# Mutating a nanobody against an Exiguobacterium DinB family protein

Target, a DinB family protein from Exiguobacterium: MPDKTNTLHLFSTYLEWLDSLIDIDEATWDTPLATGKWSMKAIILHMTNWDDYLMRETVPALQTGREVVFPEFDAFNQRAIDQVERGISSHDVLAEARSTRQTLIESIERRGTLSADAEATLFHILEEFIEHDRHHEHQIDTFLHRSGQEKPS

Starting nanobody, numbered sequentially along the chain: QVQLQESGGGLVQAGGSLRLSCAASGGLVKFYAMAWFRQAPGKAREFAAGIDWERGTTDYEDSVKGRFTISRDNAKNTMYLQMNSLKPEDTAVYYCAAGLGLIEEERFAEKYLAYWGKGTQVTVSS

Predicted structure:
Amino acid sequence: MPDKTNTLHLFSTYLEWLDSLIDIDEATWDTPLATGKWSMKAIILHMTNWDDYLMRETVPALQTGREVVFPEFDAFNQRAIDQVERGISSHDVLAEARSTRQTLIESIERRGTLSADAEATLFHILEEFIEHDRHHEHQIDTFLHRSGQEKPS
Amino acid sequence: QVQLQESGGGLVQAGGSLRLSCAASGGLVKFYAMAWFRQAPGKAREFAAGIDWERGTTDYEDSVKGRFTISRDNAKNTMYLQMNSLKPEDTAVYYCAAGLGLIEEERFAEKYLAYWGKGTQVTVSS
């Protein structure tokens, strides 16, 4: 049985991890993690785009008892790459990531009474997205360690 | 609530075949990754076969390639594992698992599959 309070807490720890990236230099933010891989900017924008999708589509679907359907992953993921190519600063990437996650958490806290199936589905999705967060956090942390740009705090 | 129900296990002679089924029911979310894991006595649970629902691609552990075939039936929301040329080494509890498929390169890793069935026993006698 999932502990809903603990799940929301774990989901919010992404905000603390984001704060650890504040002093990483812009060149590092723009460097692909490896040949043919995304940069930190692309990865964090990708996570922000998912948070926005959860807020705009997933929570409302569950509030109305509709099935959650995710977008085609390859096309959805291209959006973050396009945003990087249009030029966005690391400061704006961090600000948008933080604001979007905070707003999503607030929308989940204010979700109201869901059916038992919708409530369980919501927290299952959050658990999967916590693991998604941890996967990408690990990718970036490993990259920063290798590049000598370890997080200051 | 989401439930995954395995069926089709049993006792079979070496060289024989079994077909496992995993029916998914309940819940308000579509799964995009489904897989079979197995746990032999005294061993860690291990990946056997997986299917990406969106792309239709499959993946297999080396020891079962060419003998096992994973498939799905969208209309029945059911995944299958056809197991041919069974060996005593295939004796295990077989588990169905499902997840959202968010991490493409690791979508069948155990930690990214949030739902699990209770398992079905497969015993291959010599």

All structures and binding effects described here were predicted by computation, not measured at the bench.

## Variant 1: A114S

Once A114S was introduced, the nanobody became a tighter binder in the prediction. Ala114, in CDR3, had only rested against target Glu128. Serine kept that contact and hydrogen-bonded to the glutamate through both side chain and backbone, so a small donor beside the carboxylate probably explained the gain. This variant became the incumbent, the best design so far and the base for further mutations.

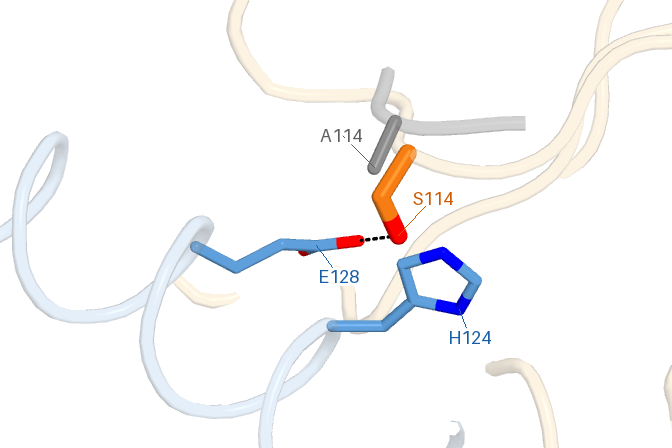
A114S beside target His124 and Glu128, with the old side chain in gray, the new one in orange and target residues in blue. These views use one predicted model apiece and draw its polar contacts as dashes; a bond that most other predictions lack is treated as absent in the text.

## Variant 2: L100Y

When L100Y went into CDR3, predicted affinity fell. Like leucine, tyrosine lay against target Phe70, Ile125 and Glu128, but binder Ser114 lost its backbone hydrogen bond and binder Leu28 left target Thr121. The larger ring may have fitted only by disturbing contacts elsewhere. Leu100 stayed.

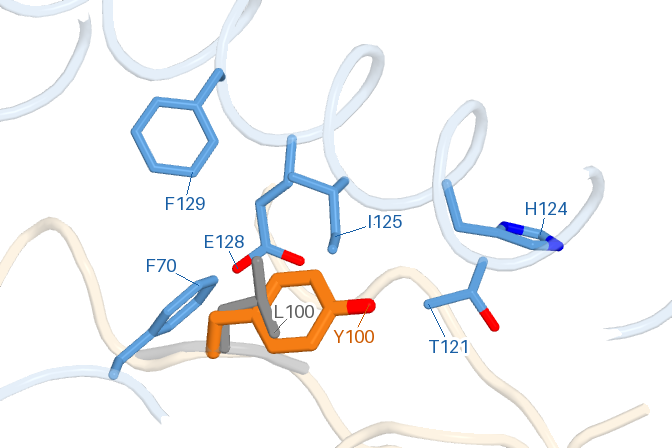
L100Y among target Phe70, Ile125 and Glu128.

## Variant 3: K30T, L100V and L102I

The modelled interface after K30T, L100V and L102I was plausibly less stable. In CDR3, the shorter Val100 no longer reached target Ile125, and Ile102 exchanged target Phe70 and Glu128 for Phe73. In CDR1, Thr30 traded a backbone bond with target Val68 for a hydrogen bond to Glu67. Beta-branched residues may have filled the hydrophobic patch less well, but the effects could not be separated. None was kept.

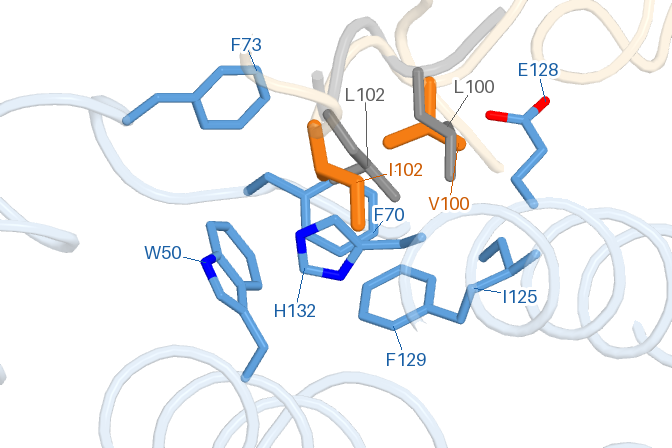
L102I and L100V near target Trp50, Phe70, Phe73 and Ile125.

## Variant 4: Y32N, E54Q, R55K and E105D

With Y32N, E54Q, R55K and E105D, predicted binding went up. Glu54 in CDR2 had sat near another negative charge, target Glu72. Neutral Gln54 instead packed there and hydrogen-bonded to the backbone of target Pro71 and Phe73, while Lys55 preserved the salt bridge to target Asp74.

Asn32 in CDR1 gave up tyrosine's hold on target Phe70 but still touched Phe73, and Asp105 in CDR3 lost a hydrogen bond to target His135. Relief of charge repulsion was an appealing explanation, although E54Q was never tested alone. All four mutations entered the incumbent.

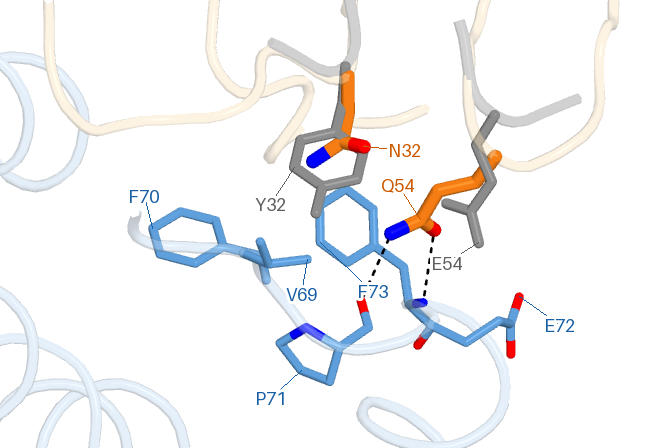
E54Q and Y32N alongside target Phe70, Pro71, Glu72 and Phe73.

## Variant 5: K30D, N32G and I103L

Once K30D, N32G and I103L were introduced, the nanobody was predicted to be a weaker binder. Lys30 had lain against target Glu67 and Val69 and bonded to the Val68 backbone. Aspartate lost those contacts and put a negative charge near Glu67, a likely penalty. Gly32 let go of target Phe73, whereas Leu103 in CDR3 kept isoleucine's partners, target His132 and His135. The incumbent stood.

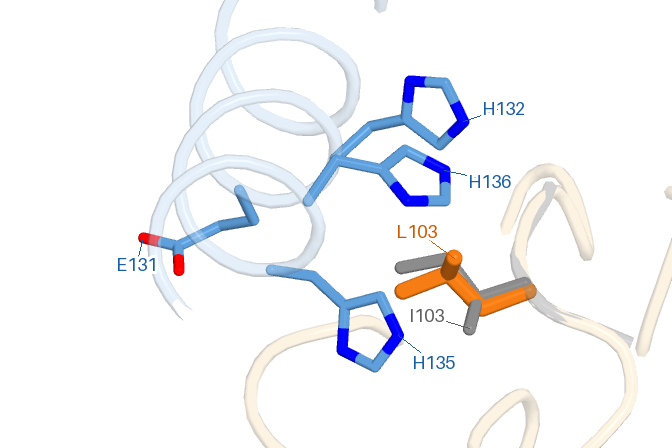
I103L next to target His132 and His135.

## Variant 6: L28A, A98V, S114G and Y115W

When L28A, A98V, S114G and Y115W were put in, computed affinity roughly held. Ala28 in CDR1 kept its backbone bond to target Val68 but shed leucine's broad packing, which included target Leu62, Ala118 and Thr121. In CDR3, Gly114 swapped target Glu128 for a backbone bond to His124, Trp115 stayed against that histidine, and Val98 found no lasting partner. The contacts did not explain why so much lost packing was tolerated. The incumbent was retained.

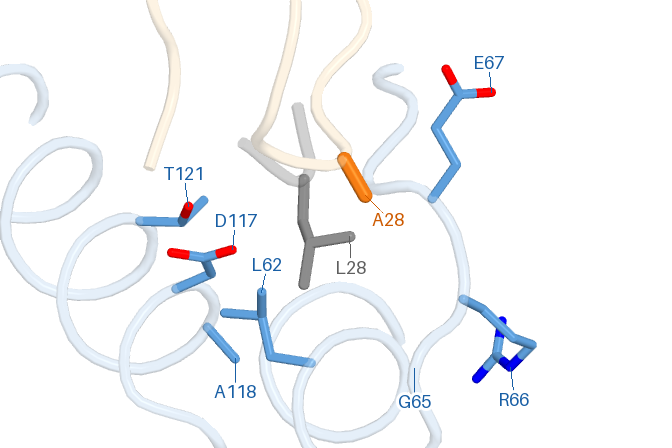
L28A facing target Leu62, Asp117, Ala118 and Thr121.

## Variant 7: L28Y, K30T, G99D and G101N

After L28Y, K30T, G99D and G101N, the modelled interface looked far less stable. Binder positions 28 and 30 both lost their backbone bonds to target Val68. In CDR3, Asp99 gained a hydrogen bond to target His124 but set a carboxylate near Glu128, which glycine had only grazed. Asn101 remained marginal. Lost backbone pairing and charge repulsion could both have contributed, and the set was dropped.

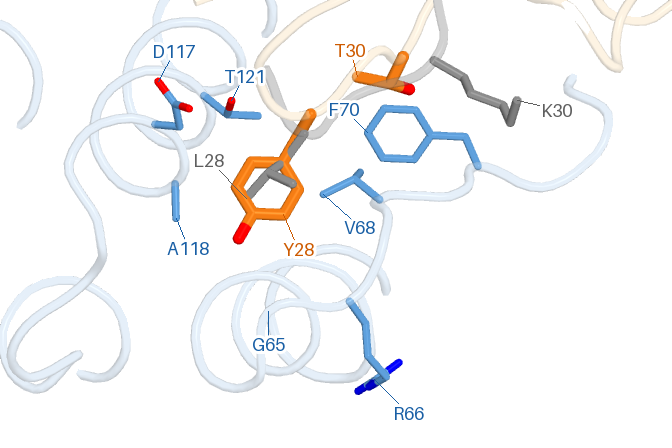
L28Y and K30T around target Val68, Asp117, Ala118 and Thr121.

## Variant 8: G101E

What happened to predicted binding with G101E was that it went down. Gly101 had merely brushed target Phe73 and Glu128. Glutamate reached target Phe129, but binder Leu28 and Lys30 lost some of their contacts. A charge was probably costly in this aromatic, already acidic neighbourhood, or the loop may have needed glycine's flexibility. Gly101 stayed.

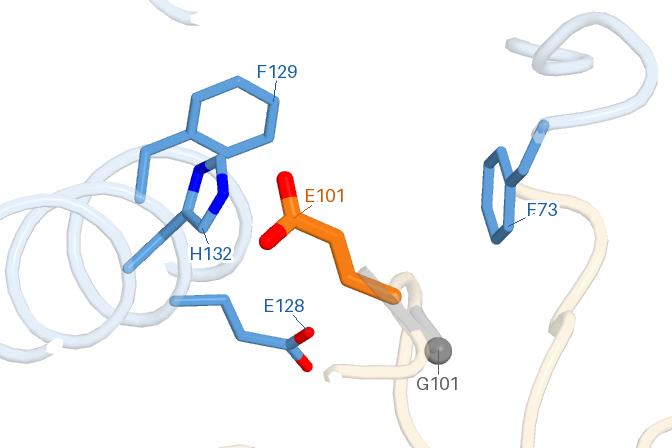
G101E near target Phe73, Glu128, Phe129 and His132.

## Variant 9: L28F, Q54Y, E106Y and Y112S

Once it carried L28F, Q54Y, E106Y and Y112S, the nanobody became a much weaker binder in the prediction. Phe28 retained most of leucine's contacts, but binder Lys30 lost its backbone bond to target Val68. Tyr54 bonded to the backbone of target Phe70 instead of Pro71 and Phe73. In CDR3, Tyr106 settled on target His135, while Ser112 gave up packing against target Glu131. No single loss could be blamed, and the incumbent remained.

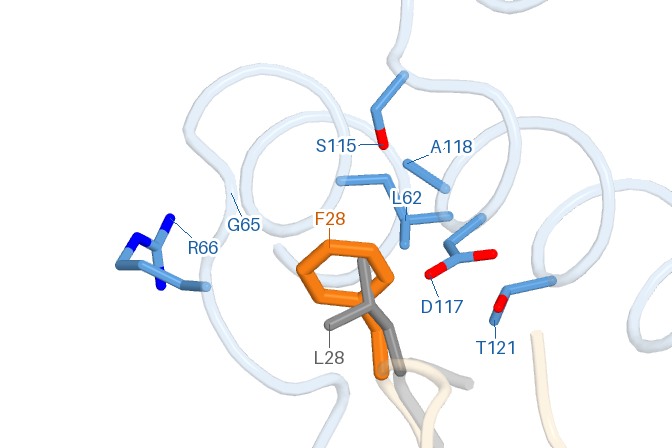
L28F against target Leu62, Gly65, Ala118 and Thr121.

## Variant 10: I103V

When I103V was put into the binder, predicted affinity held about level. Valine touched target His132 and His135 just as isoleucine had, suggesting that the extra carbon added little. The incumbent kept isoleucine.

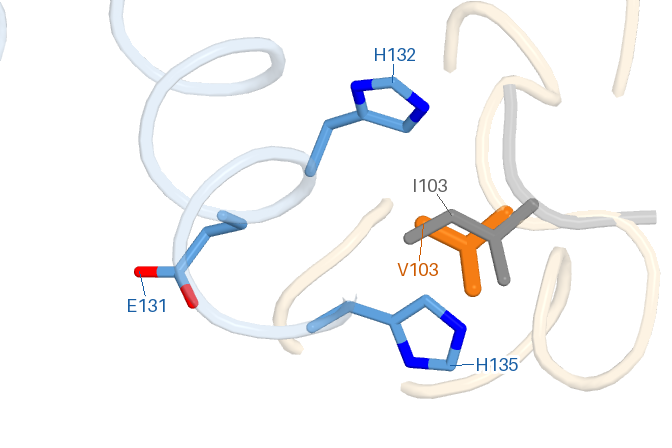
I103V beside target Glu131, His132 and His135.

## Variant 11: N32F, G99E and L100D

The interface after N32F, G99E and L100D was predicted to be far less stable. No reliable bound arrangement emerged, so the new contacts were unknown. Asn32 had touched target Phe73, and Leu100 had nestled among target Phe70, Ile125, Glu128 and Phe129. Removing that leucine while adding acids near Glu128 was a likely cause. Nothing was carried forward.

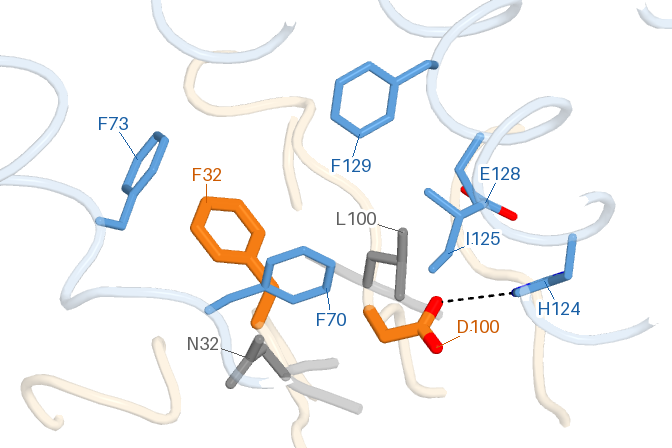
L100D and N32F with target Phe70, Phe73, Ile125 and Glu128.

## Variant 12: G101Q, E106T and Y115F

With G101Q, E106T and Y115F, computed binding dropped sharply. Local contacts offered little explanation: Gln101 and Thr106 still only skimmed the target, and Phe115 still leaned on target His124. However, binder Leu100 lost target Phe129, and binder Leu102 lost target Trp50 and Phe70 while gaining Phe73. Replacing Gly101 may have shifted the loop, though this variant did not isolate it. The incumbent was unchanged.

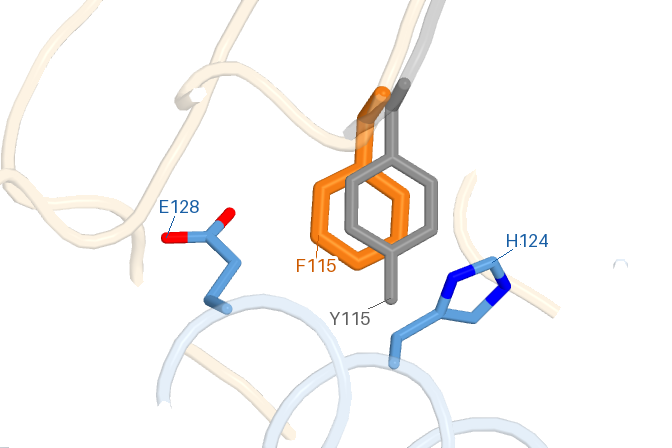
Y115F next to target His124 and Glu128.

## Variant 13: E104Q

Once E104Q was introduced, the nanobody was predicted to bind neither more tightly nor more weakly. The mutation removed a CDR3 negative charge near target Asp74 and added packing against Phe73, while binder Leu102 slipped off target Phe70. Either these effects cancelled or the repulsion had been mild. Glu104 stayed.

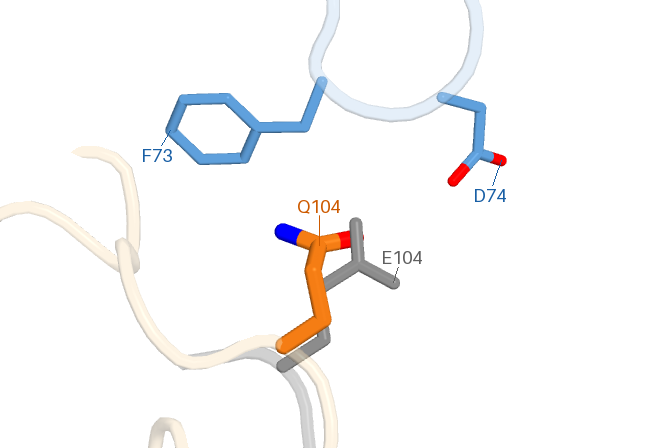
E104Q near target Phe73 and Asp74.

## Variant 14: I103Y

When I103Y went in, predicted affinity fell steeply. Tyrosine still met target His132 and His135, and binder Tyr112 gained a hydrogen bond to the latter. But binder Leu100 lost its backbone bond to target Glu128, and CDR1 shed some packing. Since valine had been tolerated, the ring was probably too bulky for this site. The mutation was discarded.

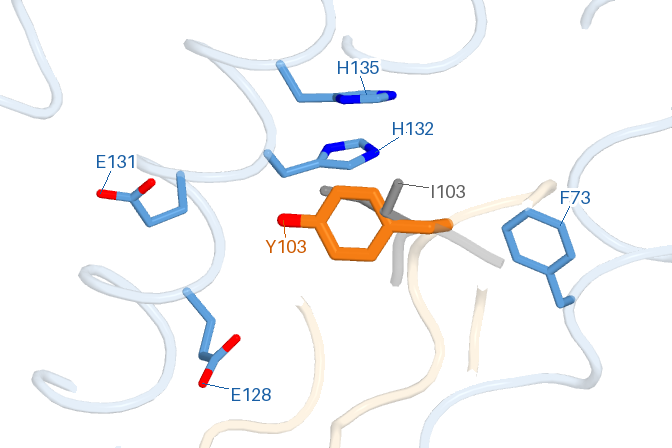
I103Y among target Glu128, Glu131, His132 and His135.

## Variant 15: F31I, I103V and L113F

The modelled interface after F31I, I103V and L113F was plausibly more stable. Position 31 in CDR1 had no persistent target contact before or after, Val103 kept target His132 and His135, and Phe113 in CDR3 just began to graze target Glu128. Elsewhere, the binder's framework Gln1 gained target Ala120 and His124, its Leu102 gained target Phe73, and its Leu28 lost some contacts.

I103V alone had been neutral, so the other mutations may have helped by reshaping the loops, but their direct contacts did not explain the gain. All three joined the incumbent.

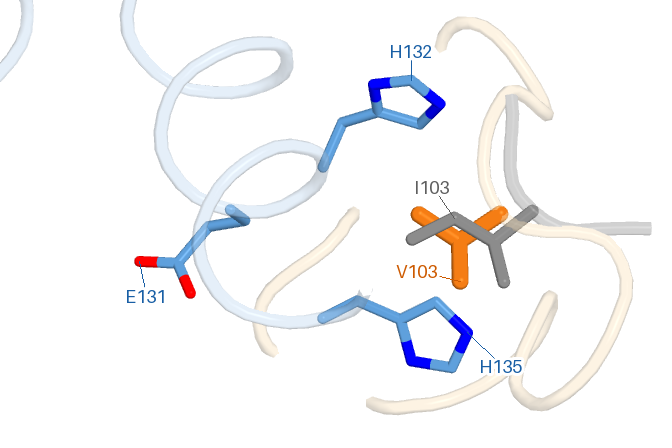
I103V facing target Glu131, His132 and His135.

## Variant 16: V29Y, L100G, L102I and K111L

With V29Y, L100G, L102I and K111L, predicted binding went far down, and the nanobody could not be placed on the target with confidence. Val29 in CDR1 had fitted against target Val68 and Thr121, the CDR3 leucines had covered the aromatic patch, and Lys111 had rested on target Glu131. Deleting the Leu100 side chain was a reasonable suspect, though not the only one. The incumbent stood.

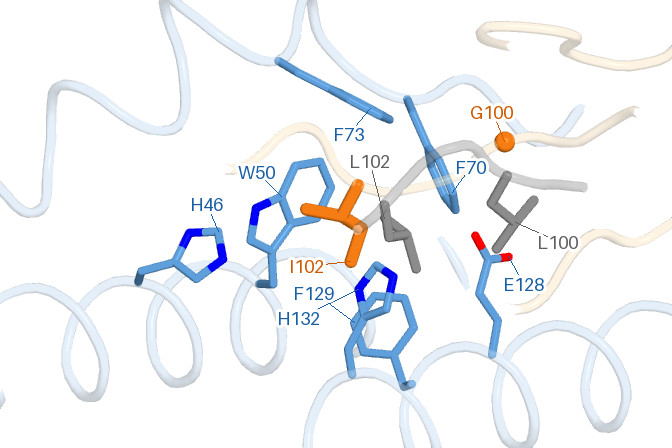
L102I and L100G with target Trp50, Phe70, Phe73 and Phe129.

## Variant 17: L28I, V29I, Q54N and E106D

Once L28I, V29I, Q54N and E106D were introduced, the nanobody was expected to be a weaker binder. Ile28 lost target Leu62, while Ile29 gained target Ile125. Asn54 no longer held the target backbone at Pro71 and Phe73, and Asp106 scarcely reached target His135, where glutamate had packed. Both side chains were a carbon shorter, so lost reach may have contributed. None of the four was kept.

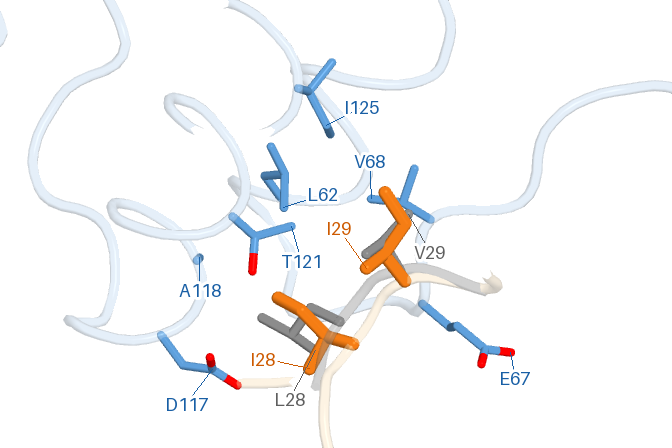
L28I and V29I near target Leu62, Val68, Thr121 and Ile125.

## The resulting design

Variant 15 was the best overall, with far better predicted binding than the start and a confidently modelled interface. It carried F31I, Y32N, E54Q, R55K, I103V, E105D, L113F and A114S.

Final sequence: QVQLQESGGGLVQAGGSLRLSCAASGGLVKINAMAWFRQAPGKAREFAAGIDWQKGTTDYEDSVKGRFTISRDNAKNTMYLQMNSLKPEDTAVYYCAAGLGLVEDERFAEKYFSYWGKGTQVTVSS

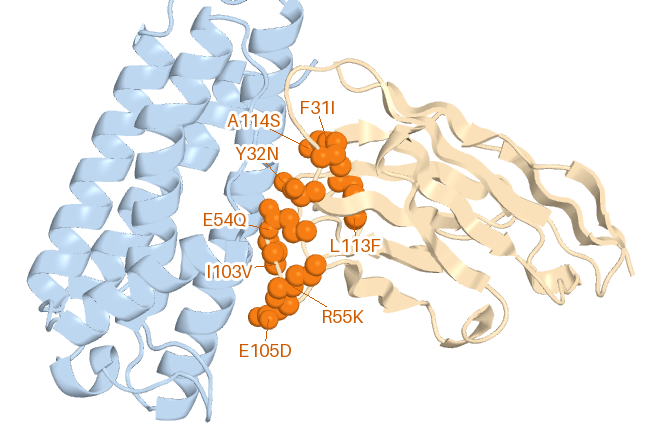
The whole final complex, with the target in pale blue, the binder in pale orange and side chains that differ from the start as orange spheres.

## What this target wants from a binder

The predictions favored a hydrophobic CDR3 core: leucines at binder positions 100 and 102, joined by Gly101, covering target Trp50, Phe70, Phe73, Ile125 and Phe129. Beside it, they favored valine or isoleucine at 103 against target His132 and His135, and a small hydrogen-bond donor at 114 for target Glu128.

Around that core, the preferred designs paired the backbone of binder residues 28 and 30 with target Val68, reached the target backbone at Pro71 and Phe73 with Gln54, and offered target Asp74 a positive charge from position 55. Support for these features, and for binder Ile31 and Phe113, came only from combined mutations.

The clearest things to avoid in the binder were tyrosine at 100 or 103 and glutamate at 101, each of which lowered predicted binding alone. Combined variants also argued against shrinking Leu100, placing aromatics at 28, or adding acids at 30, 99 or 100, close to the target's Glu67 and Glu128.